# A minibinder interface with a DUF4871 protein

The target was a DUF4871 domain-containing protein from Evansella.

Target sequence: MWFKNKIGVEEMKVRPILFITAILFLSGCADESDAQIDEFELSPSFAVSETDEREMVGVEGSVGLLFGDFAAGEPSKQMWHFWGDDLQNKLLTVKAFHQETDTEINPFVREEEHRLSGPNNGADYHLPSLLKLTEPGIWKMDIYLNEEYYDSIVVDVIE

Starting binder sequence: MEFKKYEEEEGVYYKQDDDYVYIKINDKLFEFEKLNSKKPVSKDTLTYLVDNLSIAIDQKDFDPNGPEKIVTDKDGKEYKFKLIEV

Predicted starting complex, target first:
């Protein structure tokens, strides 16, 4: 036999707090430089294959660029390489963030849709492209496939 | 068929027939053999072929005396390319 404790009536009052005047001027910004340094660690390089000594920059087994040299304001021909399942014909978009200035750009020079193609250089998918990064220093490229975040590549852009 | 100007990049010209796409860059003539279909290539495929060729030339990833290279577009169509004329 169960004994029930009845907790009584709930009184429903919506009271706006008349004066929430606590203006929190917490001017204490967290030191974002340390967090940004962690996000902006340069991506490693890796060889295309045992028999091809050209180097990709990126995340081995996920995404890589062949060839990693970027100069500020100069278009650079770069080939994207992807590893994964069911990525054929996905739309590639990129957001590039400059560490020092917080500038965000689309690094693709051409405004056409960029869609993944078939195998190349030991990758499951590839895409040739023309990329431009506008300032010297460290850039993080956030990579999206069909608008879903996939991975990031961090590069150093020379003068 | 006559070569047409490739409007996306200066100094690039192209034409095609049932079996080949011909691309001229910097006075060099290249051909891409259509391995899967005789249909005319789309604008997207043409851009893909030009960009592949441009990168291969710039990266010296092309040996005119070496084995022919096969590239595969976004639709899974294969093309075999080589230098024809210097």
């Amino acid at each position: 036999m169960w004994f029930k404790n009845k907790i009584g009536v709930e009184e429903m009052k919506v009271r706006p707090i008349l004066f929430i005047t606590a203006i929190l001027f917490l001017s204490g910004c967290a030191d974002e430089s340390d967090a940004q340094i962690d996000e902006f660690e340069l991506s490693p390089s890796f060889a295309v294959s045992e028999t091809d000594e050209r180097e990709m920059v990126g995340v081995e087994g996920s995404v890589g660029l062949l060839f990693g040299d970027f100069a500020a304001g100069e278009p650079s021909k770069q080939m994207w390489h992807f590893w994964g399942d069911d990525l054929q014909n996905k739309l590639l978009t990129v957001k590039a963030f400059h560490q020092e200035t917080d500038t965000e750009i689309n690094p693709f020079v051409r405004e056409e849709e960029h869609r993944l193609s078939g195998p190349n250089n030991g990758a499951d998918y590839h895409l040739p492209s023309l990329l431009k990064l506008t300032e010297p220093g460290i850039w993080k490229m956030d990579i999206y496939l069909n608008e879903e975040y996939y991975d990031s590549i961090v590069v150093d852009v020379i003068e | 068929m006559e070569f047409k100007k490739y409007e996306e990049e200066e100094g690039v010209y192209y034409k095609q027939d049932d079996d080949y796409v011909y691309i001229k860059i910097n006075d060099k003539l290249f051909e891409f053999e259509k391995l899967n279909s005789k249909k005319p290539v789309s604008k997207d495929t043409l851009t893909y072929l030009v960009d592949n060729l441009s990168i291969a030339i710039d990266q010296k990833d092309f040996d005119p005396n070496g084995p022919e290279k096969i590239v595969t577009d976004k639709d899974g169509k294969e093309y075999k390319f080589k230098l024809i004329e210097v």

All structures were modeled, and the effects on binding are estimates that no experiment has tested.

## The binder's helix and the loop at position 74

The first candidate made the substitution K74Y in a binder loop. The lysine lay against target R115, and its backbone hydrogen-bonded to target Q88 and S117. The change was predicted to destabilize the complex, so the starting design remained the template, the best design so far and the basis for the next candidate. The variant could not be placed reliably on the target; possibly an aromatic ring was too bulky here.

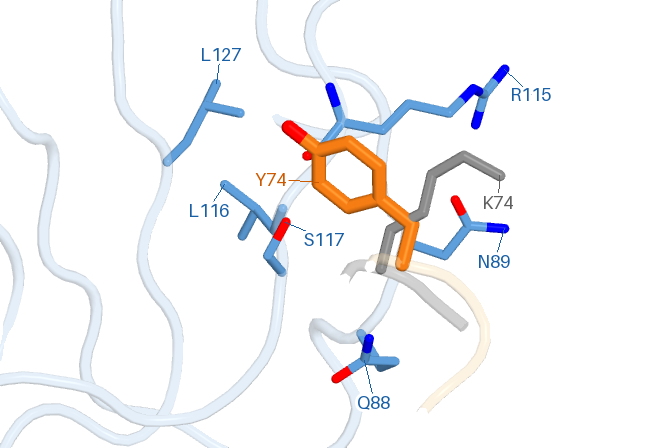
K74Y, overlaid on the template's pose near target Q88, R115 and S117, with the old side chain gray, the new one orange and target residues blue. The close-ups each come from a single predicted structure, whose polar contacts are dashed; the text goes by what most predictions agree on, which may be fewer bonds.

In the binder's helix, Q59Y replaced a glutamine that rested on target F67. Predicted stability was about the same, and the template was kept. The tyrosine also met F67. Elsewhere, binder D61 reached target F67 and binder K74 reached target N89, while binder S54 stopped packing against target K77. Pairing aromatic rings apparently offered no net advantage.

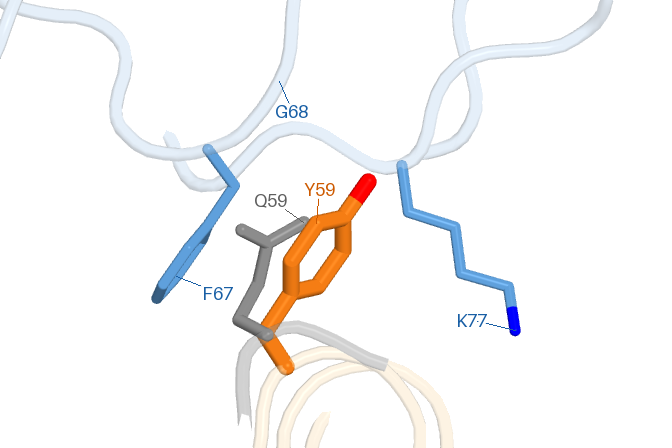
Q59Y beside target F67, G68 and K77.

The next candidate combined Y48V and D58P in the helix. Y48 lay against target S117, H126 and P128 and hydrogen-bonded to H126, whereas D58 only grazed target K77. Together they were predicted to destabilize the complex and were dropped. No dependable binding geometry emerged. Valine lacks tyrosine's reach and hydroxyl, and proline can disrupt a helix, so either could have been responsible.

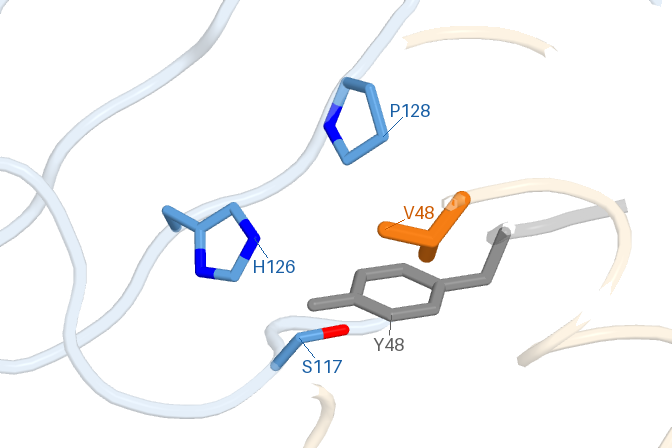
Y48V, overlaid on the template's pose, with target S117, H126 and P128.

Q59N shortened the binder glutamine lying on target F67 by one methylene. This left the complex about as stable in the prediction, and the template stood. Asparagine still touched F67, suggesting that this contact tolerated side chains of quite different sizes.

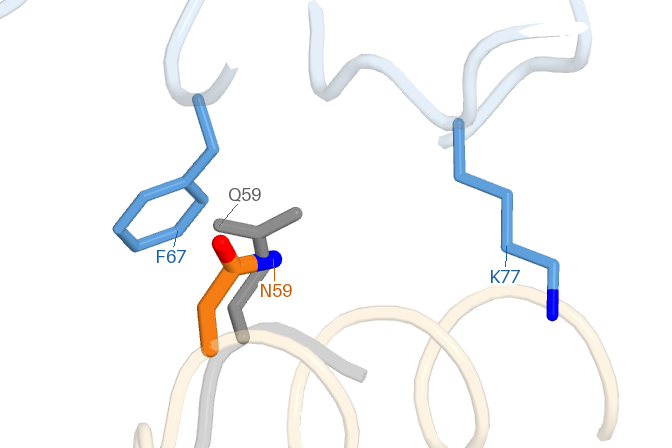
Q59N near target F67 and K77.

## The binder's strands and the helix face

F32I altered the binder's third strand, where the phenylalanine had no lasting contact with the target. It was predicted to stabilize the complex greatly, and this candidate became the template. Isoleucine had no lasting target contact either, but the helix engaged differently: binder T47 met target R110, binder I55 met target Q78, and the backbone of binder Q59 hydrogen-bonded to target R54. Binder T72 lost its packing against target G118. The effect was presumably indirect, with a smaller, strand-favoring residue adjusting how the helix sat on the binder's sheet.

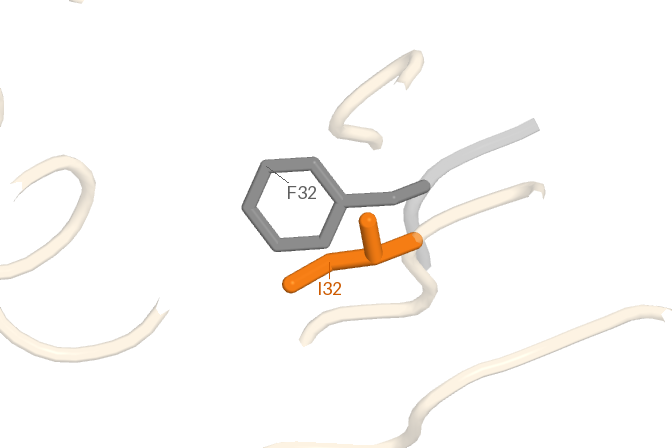
F32I in the binder, with no target residue near enough to be drawn.

E8K, T47F and D73H came together. Binder E8 brushed target R110, binder T47 leaned on the same arginine, and the backbone of binder D73 hydrogen-bonded to target Q88. The combination was predicted to destabilize the complex severely and was not retained. Its position on the target was uncertain. A lysine near R110 might have been repelled and a phenylalanine might have crowded it, but the substitutions' effects could not be separated.

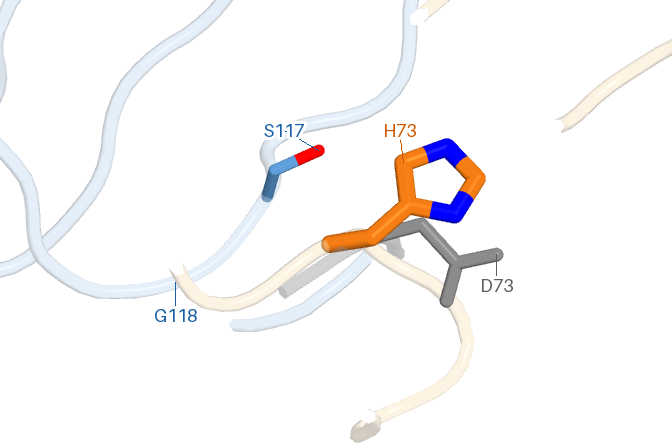
D73H near target S117 and G118.

Another candidate joined Y48R, K69Y and D73G. In the template, Y48 covered target S117, H126 and P128, K69 hydrogen-bonded to target N120, and the D73 backbone bonded to target Q88. A large destabilization was predicted, leaving the template unchanged. The modeling again gave no trustworthy arrangement. Plausible causes included burying a charge in place of an aromatic ring, losing the bond to N120, and loosening a strand with glycine.

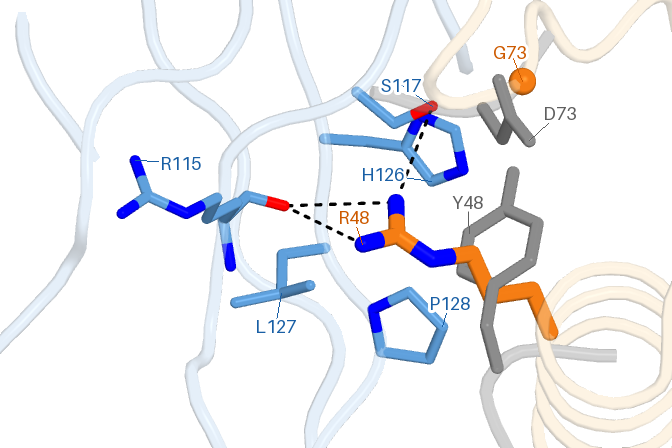
Y48R and D73G with target R115, S117, H126 and P128.

N52V, I55S and K74A were tried next. N52 hydrogen-bonded to target H126, and I55 nestled among target K77, Q78, M79 and P128. K74 lay along target N89 and R115 while making its backbone bonds. This set was predicted to destabilize the complex strongly and was discarded. V52 touched P128 without bonding to H126, S55 scarcely reached the target, and binder T47 parted from target R110. A74 kept the lysine's contacts, so the cost more likely arose in the helix, where a small polar serine would leave a largely nonpolar patch poorly covered.

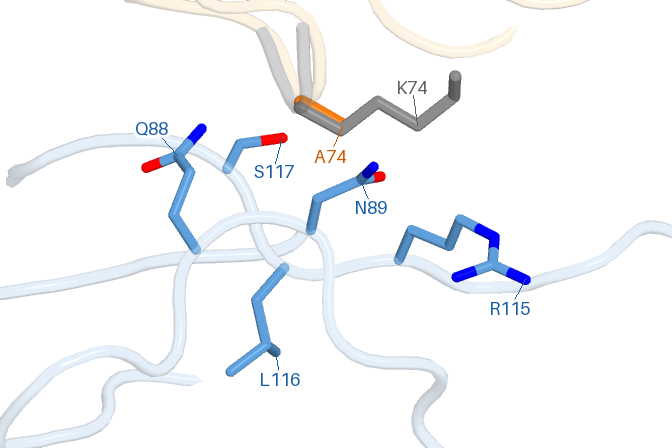
K74A among target Q88, N89, R115 and S117.

## The helix center and the binder's outlying positions

E8L and I55V changed the binder glutamate at the fringe of target R110 and the isoleucine seated on target K77, Q78, M79 and P128. The pair was predicted to stabilize the complex, and both joined F32I in the template. L8 packed against R110 and hydrogen-bonded to it through the backbone, while V55 kept the isoleucine's partners. Binder D58 now rested on target K77, binder Q59 bonded to that lysine's backbone, and binder D61 bonded to target N120. Binder S54 lost its packing on target K77, and Q59 its backbone bond to target R54. Leucine may have suited the arginine's hydrocarbon stem, and valine may have let the helix settle, though neither was tested alone.

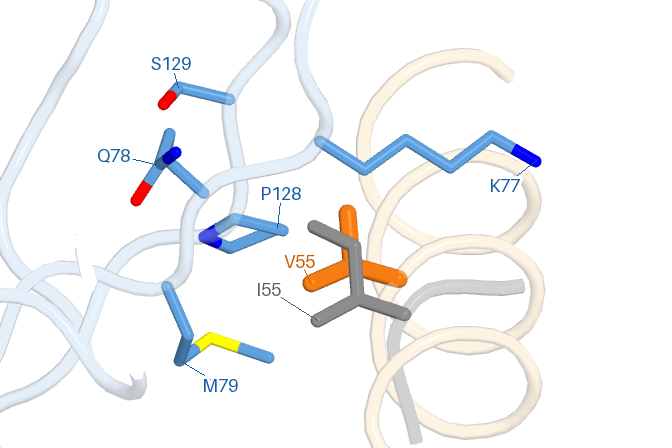
I55V against target K77, Q78, M79 and P128.

K28Y and K77N replaced lysines in the binder's third and fifth strands, neither in sustained contact with the target. They were predicted to destabilize the complex greatly, and the candidate was set aside. The new residues likewise made no sustained contact. Binder D61 lost its bond to target N120 and binder S54 regained its packing on target K77, small shifts that did not explain so large an effect.

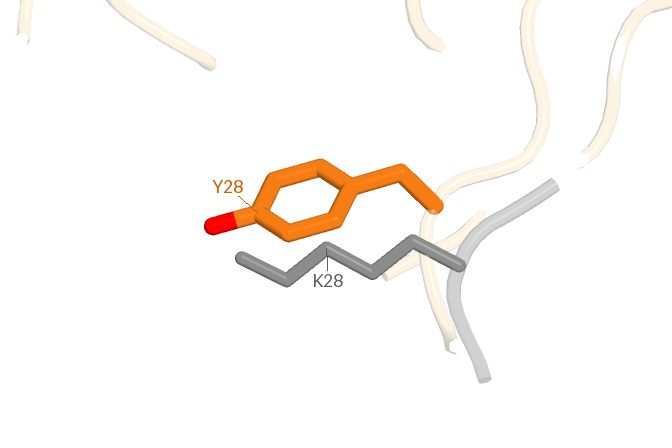
K28Y in the binder, with no target residue within drawing range.

The following candidate combined S37D, N52Y and K77N. Binder S37 and K77 had no persistent target partners, while N52 touched target P128 and hydrogen-bonded to target H126. Predicted to stabilize the complex, all three entered the template. Y52 spread across target M79, N120 and H126 and hydrogen-bonded to N120, although binder L8 lost its backbone bond to target R110. D37 and N77 gained no steady partners. The tyrosine's broad ring and polar tip offered the likeliest, though unisolated, explanation. K77N was evidently tolerable in this company.

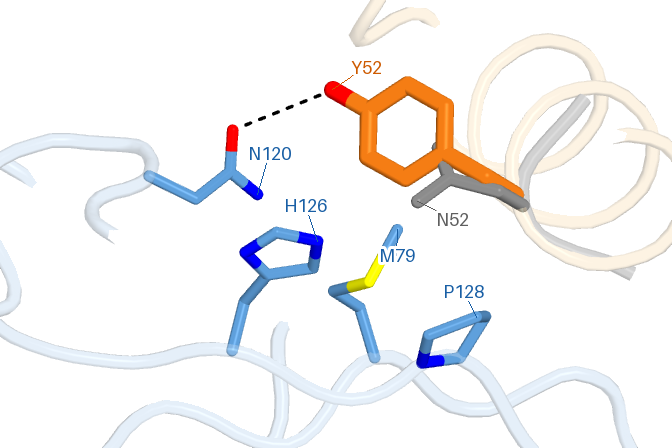
N52Y with target M79, N120, H126 and P128.

## Polar groups along the helix and loops

Y48F removed only the hydroxyl from the binder tyrosine that contacted target S117, H126 and P128 and hydrogen-bonded to H126. That was predicted to destabilize the complex, so tyrosine stayed. Phenylalanine retained only P128. Binder L8 also left target R110, binder E9 lost its salt bridge to target K77, and binder Y52 lost its bond to target N120. The hydroxyl probably helped position the wider interface, consistent with the poorer predictions for candidates carrying valine or arginine here.

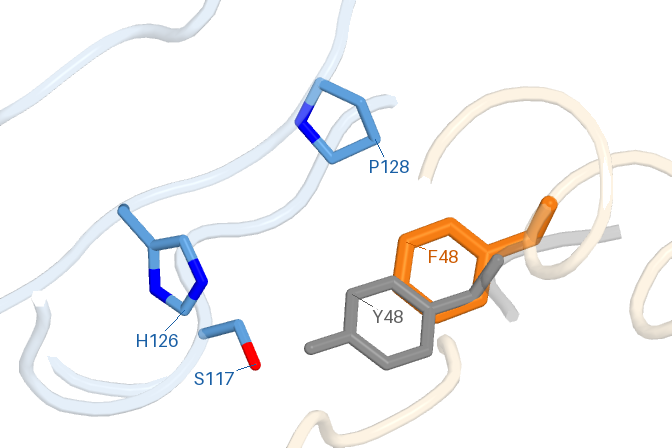
Y48F beside target S117, H126 and P128.

D61N and K74N placed asparagines in binder loops. D61 formed a salt bridge with target R54 and hydrogen bonds with target N120 and N121; K74 contacted target Q88, N89, R115 and S117. The substitutions were predicted to destabilize the complex and were not adopted. N74 preserved the lysine's contacts and added a hydrogen bond to N89, whereas N61 made only a hydrogen bond to R54. Losing the carboxylate's interactions without compensation may have been the cost.

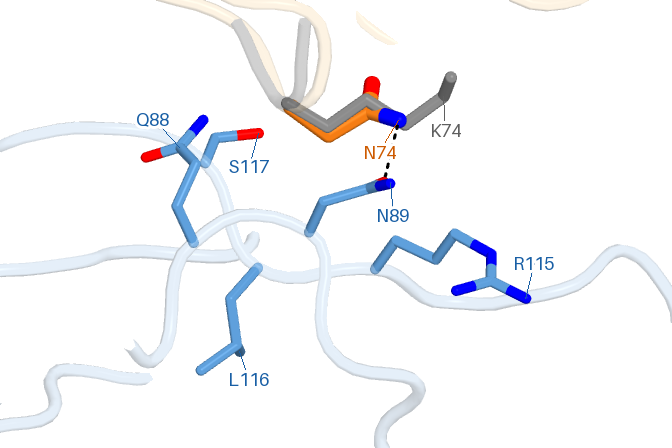
K74N near target Q88, N89, R115 and S117.

S54D and D61G changed the binder serine that hydrogen-bonded to target K77 and the aspartate that engaged target R54, N120 and N121. Little change in stability was predicted, and the template was retained. G61 hardly reached R54, but binder D54 packed against target K77 and formed a salt bridge with it. Binder E9 lost its own bridge to that lysine, binder L8 left target R110, and binder D51 came near the like-charged target E112. The new ion pair may have offset the losses.

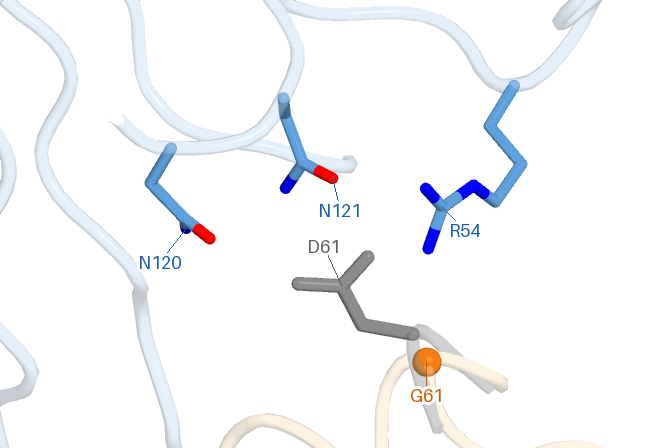
D61G with target R54, N120 and N121.

K69S, D73E and D75T covered the binder's fourth strand and adjoining loop. K69 hydrogen-bonded to target N120, the D73 backbone bonded to target Q88, and D75 skimmed target Q88 and N89. The prediction was essentially neutral, and none was carried forward. S69 lost the bond, E73 kept the backbone interaction, and T75 brushed Q88. These side chains seemed to contribute little, as might be expected at position 73, where the backbone made the contact.

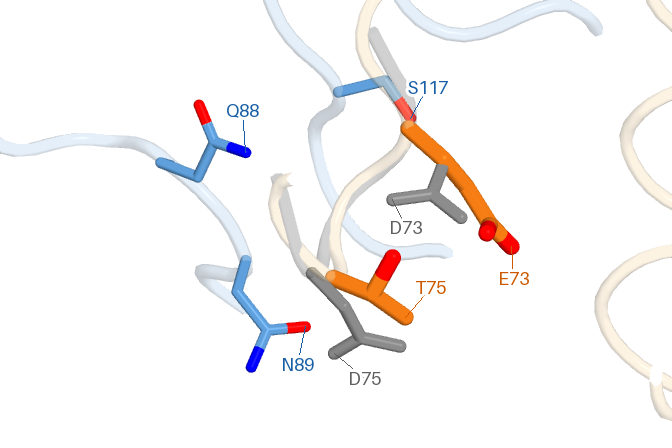
D73E and D75T near target Q88, N89 and S117.

L8D and D51L were then combined with K69S. L8 rested on target R110, D51 formed a salt bridge with R110 and touched target P128, and K69 bonded to target N120. This candidate was predicted to destabilize the complex. D8 and S69 held no steady contacts, and L51 touched R110 and P128 without the charge pairing. The bridge from binder E9 to target K77 and the bond from binder Y52 to target N120 also disappeared. Since K69S had appeared in a neutral candidate, exchanging the acidic and nonpolar residues around R110 was the more probable cause.

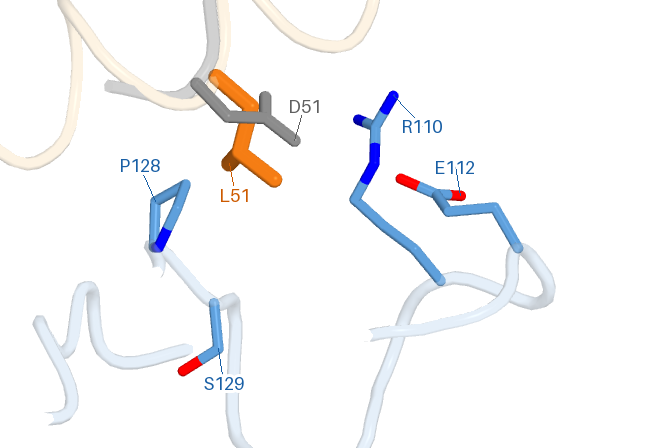
D51L beside target R110, E112 and P128.

## The interface as a whole

The best design carried E8L, F32I, S37D, N52Y, I55V and K77N, and was predicted to form a far more stable complex than the starting binder, with a confidently modeled interface.

Final binder sequence: MEFKKYELEEGVYYKQDDDYVYIKINDKLFEIEKLNDKKPVSKDTLTYLVDYLSVAIDQKDFDPNGPEKIVTDKDGNEYKFKLIEV

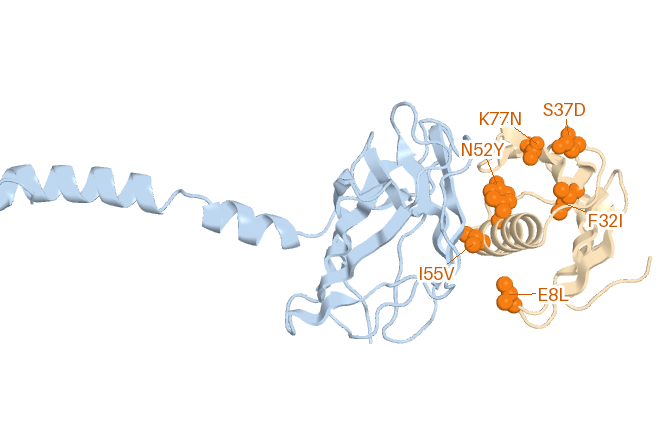
The final complex, with the target pale blue, the binder pale orange and side chains that differ from the start as orange spheres.

The predictions favored a binder helix covering target M79, H126 and P128, with tyrosine at 48, including its hydroxyl, and probably tyrosine at 52 and a branched nonpolar residue such as valine at 55. Around this center, they favored binder D51 and L8 against target R110, with binder E9 and D61 pairing with target K77 and R54, although the loss of D61 appeared compensable. Binder positions 72 to 74 held target G118, Q88 and S117 through backbone hydrogen bonds. Away from the interface, isoleucine at binder position 32 was strongly preferred to phenylalanine.

Binder position 59 tolerated the replacements tried in the starting design, and positions 69, 73 and 75 accepted modest polar changes. The predictions argued against replacing binder Y48 or putting tyrosine at 74. Less certainly, because the evidence came from combined substitutions, they disfavored serine at 55, proline at 58, tyrosine at 28, and swapping the acidic and nonpolar side chains that faced target R110.